Student: The target is Multifunctional methyltransferase subunit TRM112-like protein: MKLLTHNMLKSHVKGVKDGYPLRLSASKVELKEVTFNADFVVRMLDRIVWPVLRQTAIEIGQGDNLPTDIPADAATNEEFLRAMHHVLLEVLVLEGELECPETGRKFPIKKGIPNMLLDEDEV

The starting nanobody, numbered sequentially, is: QVQLVESGGGLVQPGGRLRLSCAASGFTGIPFLMQWYRQSPGTERELVAAIELFDDGTDYGDSVKGRFTISRDNAKTTVYLEMNSLKPEDTATYYCSAFDVRGYYWGRGTQVTVSS

Backbone model:
Amino acid sequence: MKLLTHNMLKSHVKGVKDGYPLRLSASKVELKEVTFNADFVVRMLDRIVWPVLRQTAIEIGQGDNLPTDIPADAATNEEFLRAMHHVLLEVLVLEGELECPETGRKFPIKKGIPNMLLDEDEV
Amino acid sequence: QVQLVESGGGLVQPGGRLRLSCAASGFTGIPFLMQWYRQSPGTERELVAAIELFDDGTDYGDSVKGRFTISRDNAKTTVYLEMNSLKPEDTATYYCSAFDVRGYYWGRGTQVTVSS
Repeated sequence: MKLLTHNMLKSHVKGVKDGYPLRLSASKVELKEVTFNADFVVRMLDRIVWPVLRQTAIEIGQGDNLPTDIPADAATNEEFLRAMHHVLLEVLVLEGELECPETGRKFPIKKGIPNMLLDEDEV
Repeated sequence: QVQLVESGGGLVQPGGRLRLSCAASGFTGIPFLMQWYRQSPGTERELVAAIELFDDGTDYGDSVKGRFTISRDNAKTTVYLEMNSLKPEDTATYYCSAFDVRGYYWGRGTQVTVSS
């Protein structure tokens, strides 16, 4: 699971108001190089929740030198875009767990794949 | 309204092949994750394959790795599951799912039966 995927996922358990962010417990993490695409990262600037991405990266030991806020010049700041690219796409959670922040409902991550399946009575 | 429609299921002999399609409609954005699940009678639903649509990153369940391939066609918002070397154990209802910022979406499933 990429941290981009974590940033986008919500809990849709019945009765949940916000279900965001999912709590992440990472038991196995791998770094995998992804070809840098500045245009993609720039498009993601207004689609991601930066505080959640930054805090999640810090908690798994990948948050070094991440600014508290997206810089005003982010769209042309290659150093920032490469740092964002790394945490967004190159950090893989292979084993772990996602947890609904409201209900405690747990979603396992196995072999890099989050299982977001809900039972019939949970929707 | 968002809809996912699976197709391409059917009856096939062991060692055969099928291609499943998941056609997406009613999206106002691009889903970031699409997945295939399957369920046999009397079993739990099993994650089969996933594709991350920003970079085409793919992952597979152990039981299908090397036999199944997930792919997509962005022009038609369609995701495919190519199933090769089919076994009786692959007999199931196959479901696709899509995830975007607004929610989770499920298809109604397509039946795959592998029998002589």

Tutor: Every structure and binding outcome here is computed, and none is measured.

Student: Where does Y104R, in CDR3, stand against the starting design?

Tutor: Behind it, as predicted. Binder Tyr104 rests against target His12 and Met116, whereas the arginine candidate has no reliable pose. A charge may suit that partly greasy spot poorly.

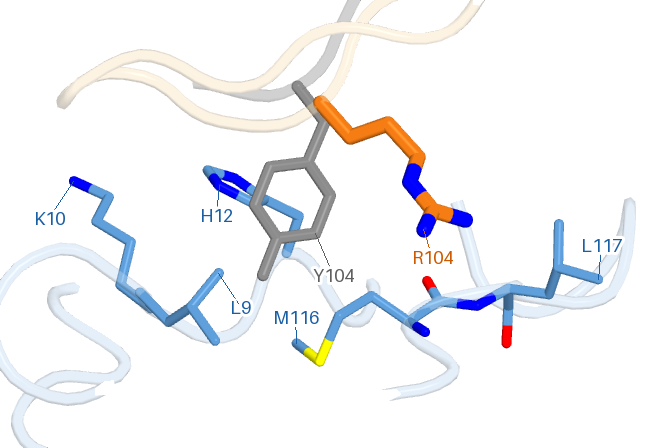
Y104R near target His12 and Met116, with the old side chain gray, the new one orange and target residues blue. Dashes in these pictures mark polar contacts in a single prediction; only those that persist from model to model count as bonds in the text.

Student: Is binding worse after E52H with Y104I?

Tutor: Yes, predicted worse. Binder Glu52, in CDR2, touches target Lys2 and hydrogen-bonds to Thr5. With no dependable pose for the candidate, neither edit can be singled out.

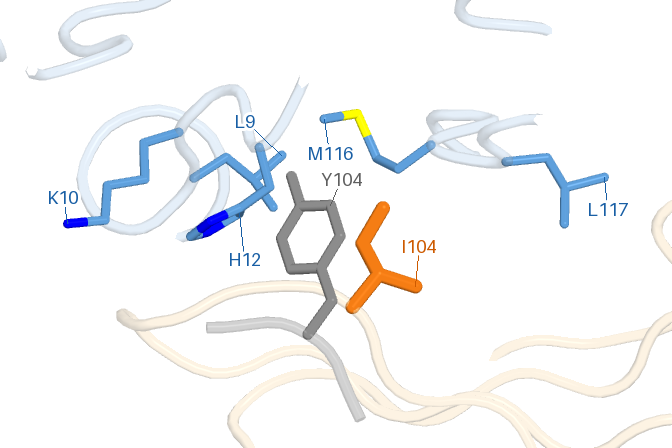
Y104I near target His12 and Met116.

Student: Is Q35M with Y104I predicted to be better?

Tutor: No, worse, and again the pose is uncertain. Methionine cannot replace the hydrogen bond from binder Gln35, in CDR1, to target Pro114's backbone, though Y104I could also be responsible.

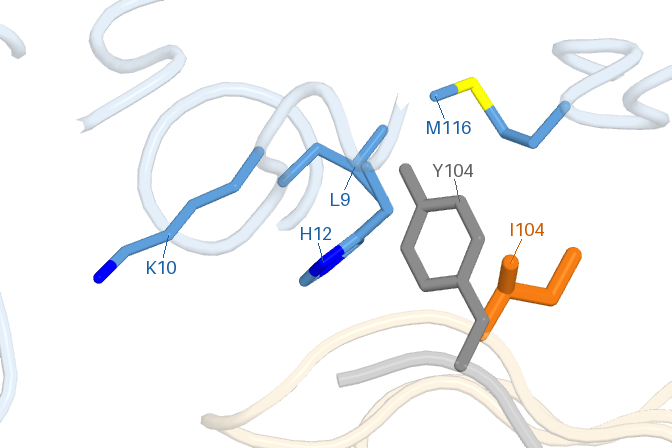
Y104I, laid onto the earlier pose, near target His12 and Met116.

Student: Where does A50G stand?

Tutor: Ahead in the predictions, so it becomes the running best. Binder Ala50, in CDR2, leans on target Ile113, which glycine only grazes. Removing the methyl may let the binder settle differently, since its Glu52 gains backbone hydrogen bonds to target Met1 and Lys2.

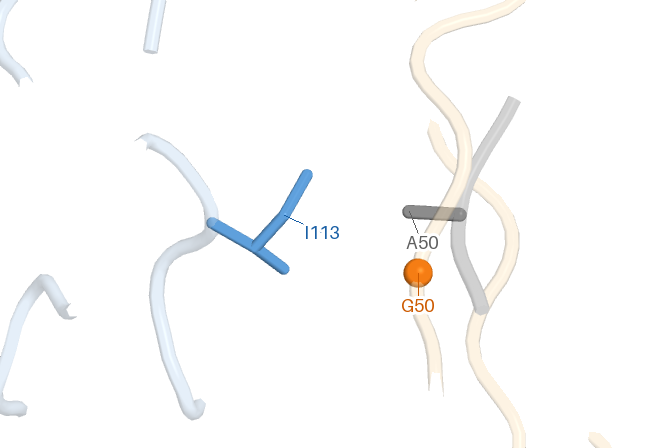
A50G beside target Ile113.

Student: Is binding worse after V101R with G103D?

Tutor: No, predicted better, and both carry forward. In CDR3, binder Arg101 keeps valine's contact with target Met8, and its long polar side chain adds hydrogen bonds to Asn7 and the Arg47 backbone. Binder position 103 only brushes target His12 either way. Arginine seems the likelier contributor, but is not tested alone.

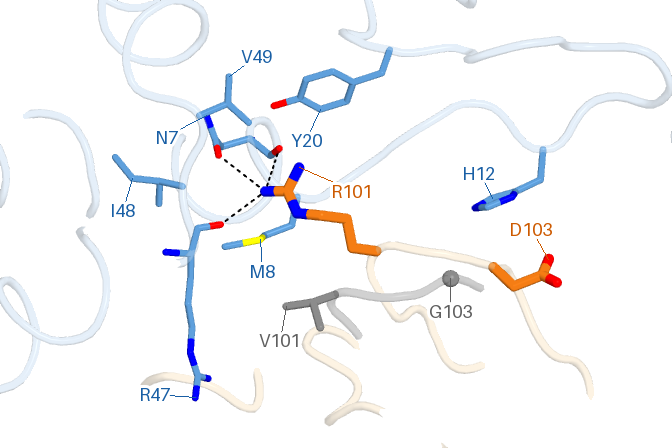
V101R and G103D with target Asn7, Met8, His12 and Arg47.

Student: Is I30D with Y104V predicted to be better?

Tutor: Yes, and both are kept. Binder Ile30, in CDR1, has no lasting contact, while aspartate forms a salt bridge with target Arg47. Binder Val104 keeps tyrosine's contact with target His12 but loses Leu118. The charge pair may outweigh that loss.

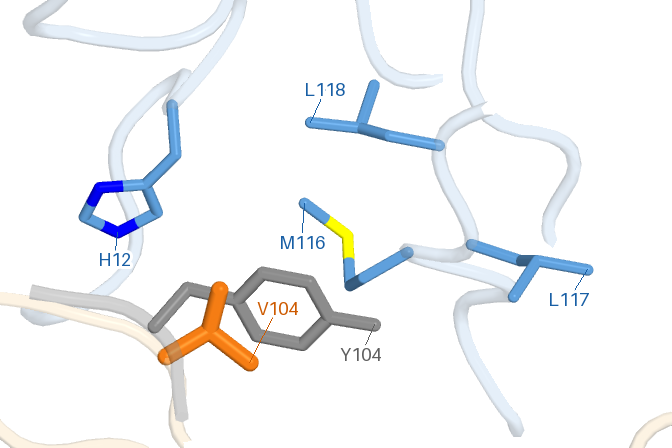
Y104V near target His12 and Leu118.

Student: How does E52N compare with the running best?

Tutor: Far behind, by prediction. Binder Glu52 now holds target Lys2 through packing, a salt bridge and a backbone hydrogen bond, and also bonds to Thr5. Shorter, neutral asparagine keeps only the Thr5 bond, suggesting that reach and charge matter.

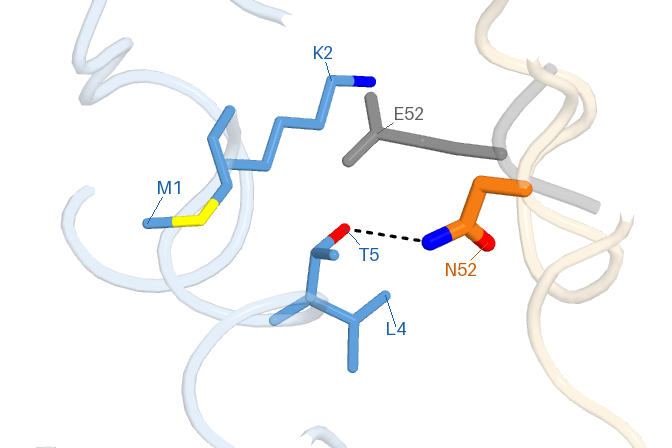
E52N near target Lys2 and Thr5.

Student: Is binding worse after D55Y with D59Q, in CDR2?

Tutor: No, predicted about the same, and neither is kept. Binder Tyr55 trades aspartate's salt bridge with target Lys2 for packing against Val34 and Leu89. Binder Gln59 stays on target Ile113 and adds a bond to the Gly112 backbone. These gains may offset the lost salt bridges, which include binder Glu52's.

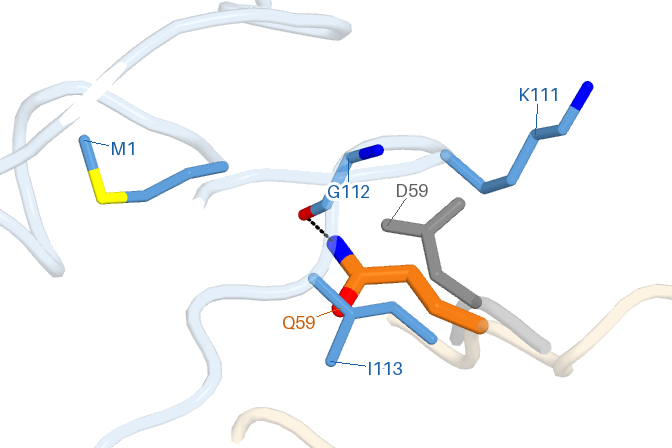
D59Q beside target Gly112 and Ile113.

Student: Is F99L with D103M predicted to be better?

Tutor: No, far worse. Binder Phe99, in CDR3, spans target Leu9 and Met116, but the smaller leucine reaches only Met116. Binder Met103, like aspartate, hardly meets target His12. Lost hydrophobic packing is plausible, though the edits are not separated.

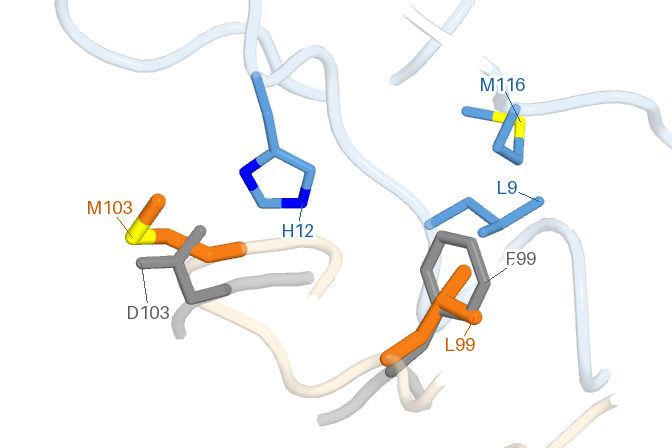
F99L and D103M with target Leu9, His12 and Met116.

Student: Where does E52Y with F54Y stand?

Tutor: Far behind in the predictions. Binder Tyr52 gives up target Lys2 for Thr5, Gly112 and Ile113. Binder Phe54, in CDR2, sits among target Leu4, Met8, Phe40 and Met44, but Tyr54 keeps only Leu4 and turns to Lys2 and Thr5. Both a charge pair and a hydrophobic fit seem disrupted.

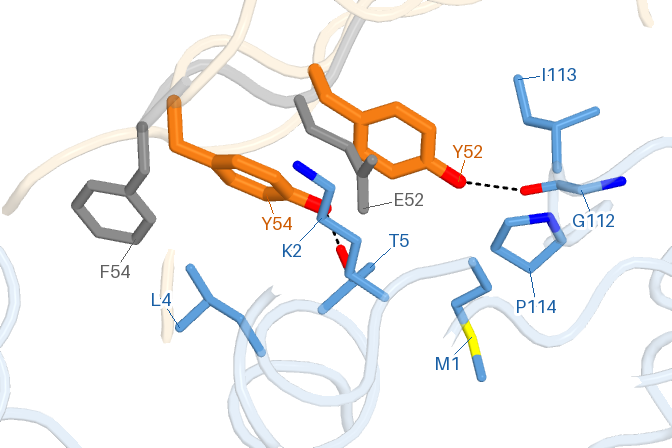
E52Y and F54Y near target Lys2, Leu4, Thr5 and Ile113.

Student: Is binding worse after R102N?

Tutor: No, predicted about level, and it is not kept. Binder Arg102, in CDR3, skims target Lys10 and His12, and asparagine skims only His12, so little seems at stake.

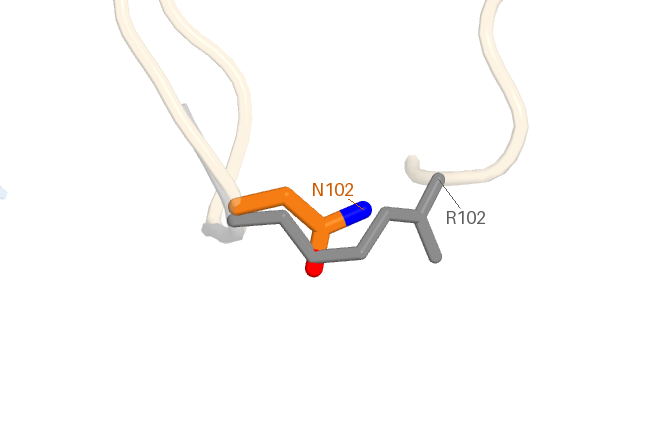
R102N, with no target residue close enough to draw.

Student: Is D59Q with D103H predicted to be better?

Tutor: No, worse. Binder position 59 still touches target Gly112 and Ile113, and 103 still grazes His12. The contacts do not explain the drop.

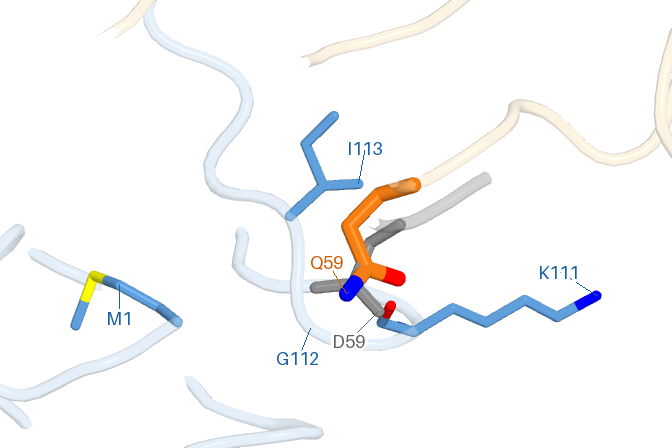
D59Q near target Gly112 and Ile113.

Student: Where does E52T stand?

Tutor: Behind, as modelled. Threonine loses binder Glu52's hold on target Lys2 and scarcely reaches Thr5. Like asparagine, it is probably too short and lacks the charge.

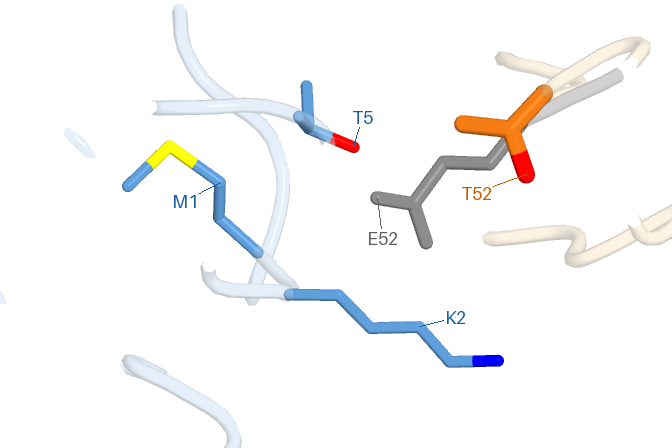
E52T near target Lys2 and Thr5.

Student: Is binding worse after F54Y alone?

Tutor: No, predicted about the same, and phenylalanine stays. Either ring nestles among target Leu4, Met8, Phe40 and Met44. The earlier drop with E52Y therefore probably comes from that edit or the combination.

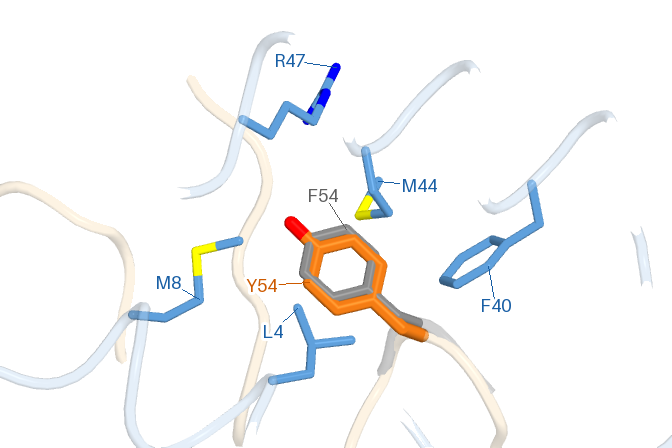
F54Y among target Leu4, Met8, Phe40 and Met44.

Student: Is F32I predicted to be better?

Tutor: No, worse. Binder Phe32, in CDR1, covers target Met8 and Leu9, while isoleucine covers only Met8. Binder Glu52 also loses its salt bridge. The broad ring seems to suit this greasy surface.

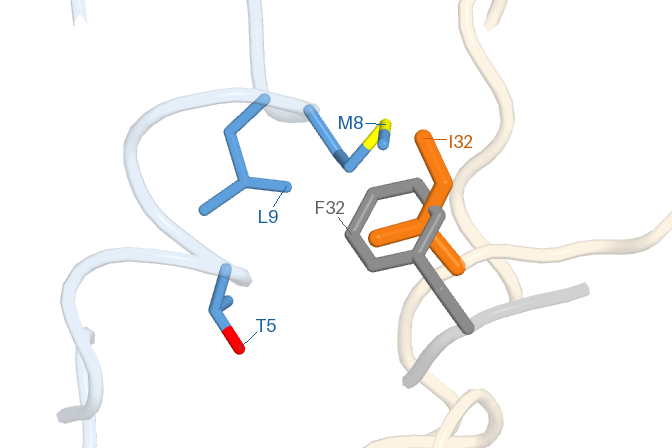
F32I beside target Met8 and Leu9.

Student: Where does L33Y stand?

Tutor: Ahead by prediction, making it the running best. Binder Leu33, in CDR1, only brushes target Thr5 and Leu9, whereas tyrosine packs against Pro114, and aromatic rings often pair well with proline. Binder framework Arg45 also gains a bond to target Leu118's backbone and a salt bridge with Asp119, although some contacts elsewhere disappear.

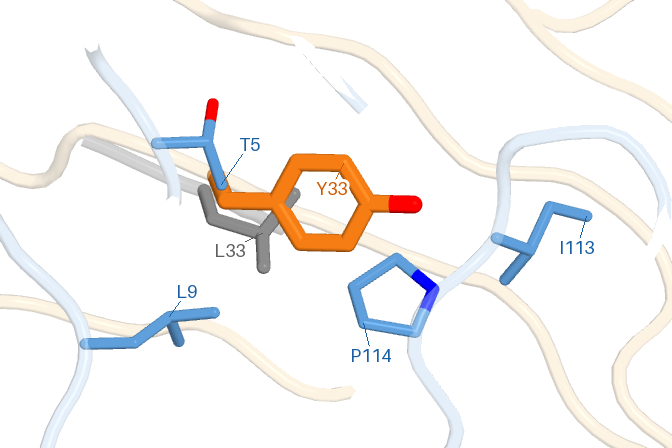
L33Y near target Thr5, Leu9 and Pro114.

Student: Is binding worse after F54G with F99I?

Tutor: Yes, predicted far worse. Binder Gly54 vacates the hydrophobic patch, only grazing target Phe40. Binder Ile99 keeps target Leu9 but swaps Met116 for Met8, and the pose shifts. Losing either ring could be responsible.

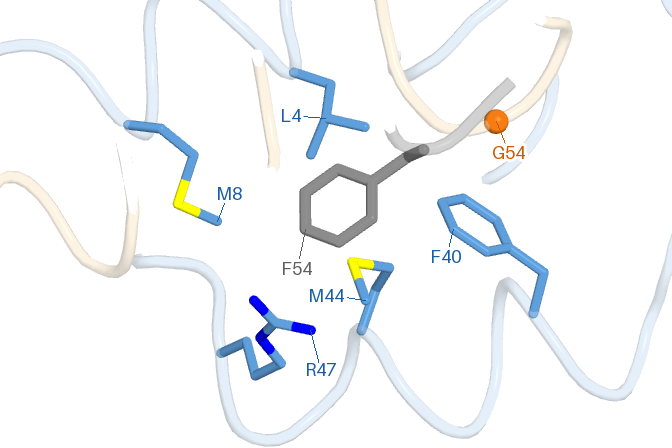
F54G near target Leu4, Met8, Phe40 and Met44.

Student: Is G50T with F54Y predicted to be better?

Tutor: No, far worse, with no trustworthy pose. F54Y alone is tolerated in an earlier design, so I suspect binder Thr50 crowds target Ile113. That fits glycine's advantage over alanine, but remains an inference.

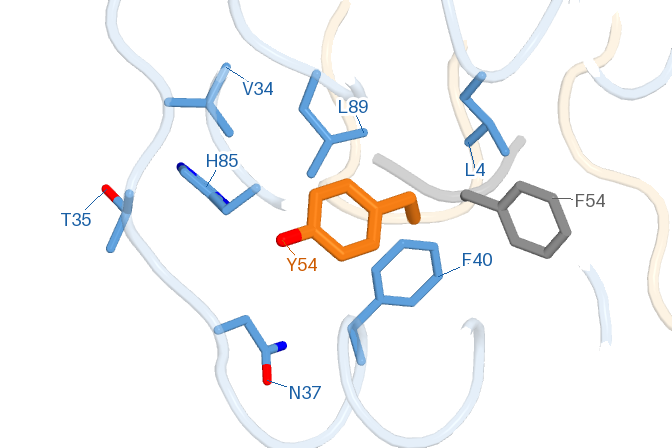
F54Y near target Leu4, Phe40 and Leu89.

Student: Where does G29S with T58A stand?

Tutor: Ahead in the predictions, and both are kept. Neither binder position, in CDR1 and CDR2 respectively, touches the target steadily before or after, so contacts leave the gain unexplained.

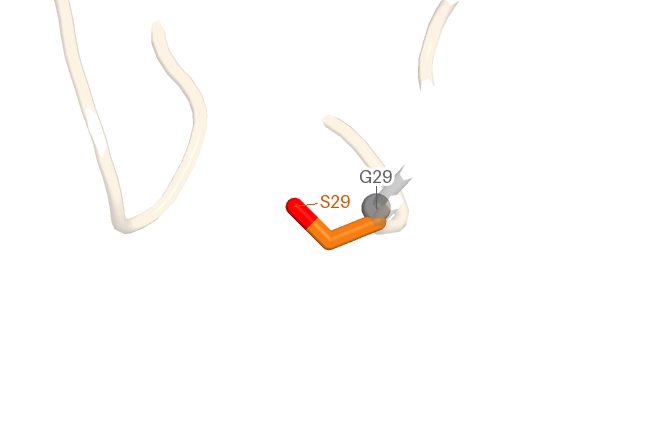
G29S, with no target residue close enough to draw.

Student: Which design is best overall?

Tutor: That last candidate, carrying G29S, I30D, L33Y, A50G, T58A, V101R, G103D and Y104V. It is predicted to bind far better than the start, with a confidently modelled interface: QVQLVESGGGLVQPGGRLRLSCAASGFTSDPFYMQWYRQSPGTERELVAGIELFDDGADYGDSVKGRFTISRDNAKTTVYLEMNSLKPEDTATYYCSAFDRRDVYWGRGTQVTVSS

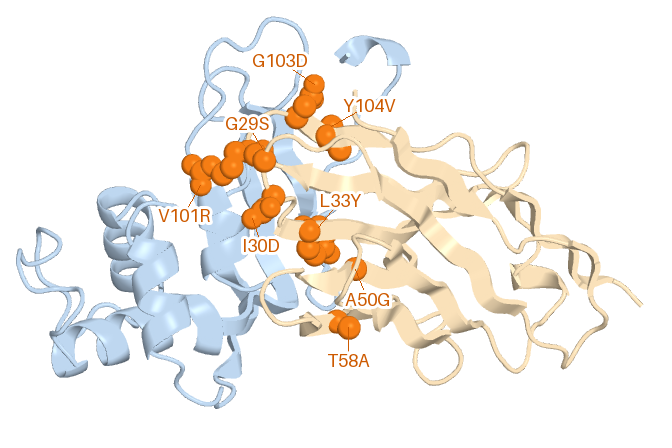
The final complex, with the target pale blue, the binder pale orange and changed side chains as orange spheres.

Student: What does this target want from a binder?

Tutor: The predictions favor aromatic rings on its hydrophobic surfaces: binder Phe54 or Tyr54 on target Leu4, Met8, Phe40 and Met44, binder Phe32 on target Met8 and Leu9, binder Phe99 on target Leu9 and Met116, and binder Tyr33 on target Pro114.

They also favor charged partners, above all binder Glu52 for target Lys2 and Thr5. Binder Asp55, Asp62 and Arg45 pair with target Lys2, Lys111 and Asp119 respectively, while binder Tyr37 and Leu47 cover target Leu117. Binder Arg101 and Asp30 arrive in favorable pairs of edits, though Asp30's salt bridge is not among the final contacts.

On these predictions, keep glycine at binder position 50, and avoid replacing Glu52, removing the rings at 32, 54 and 99, or putting arginine at 104.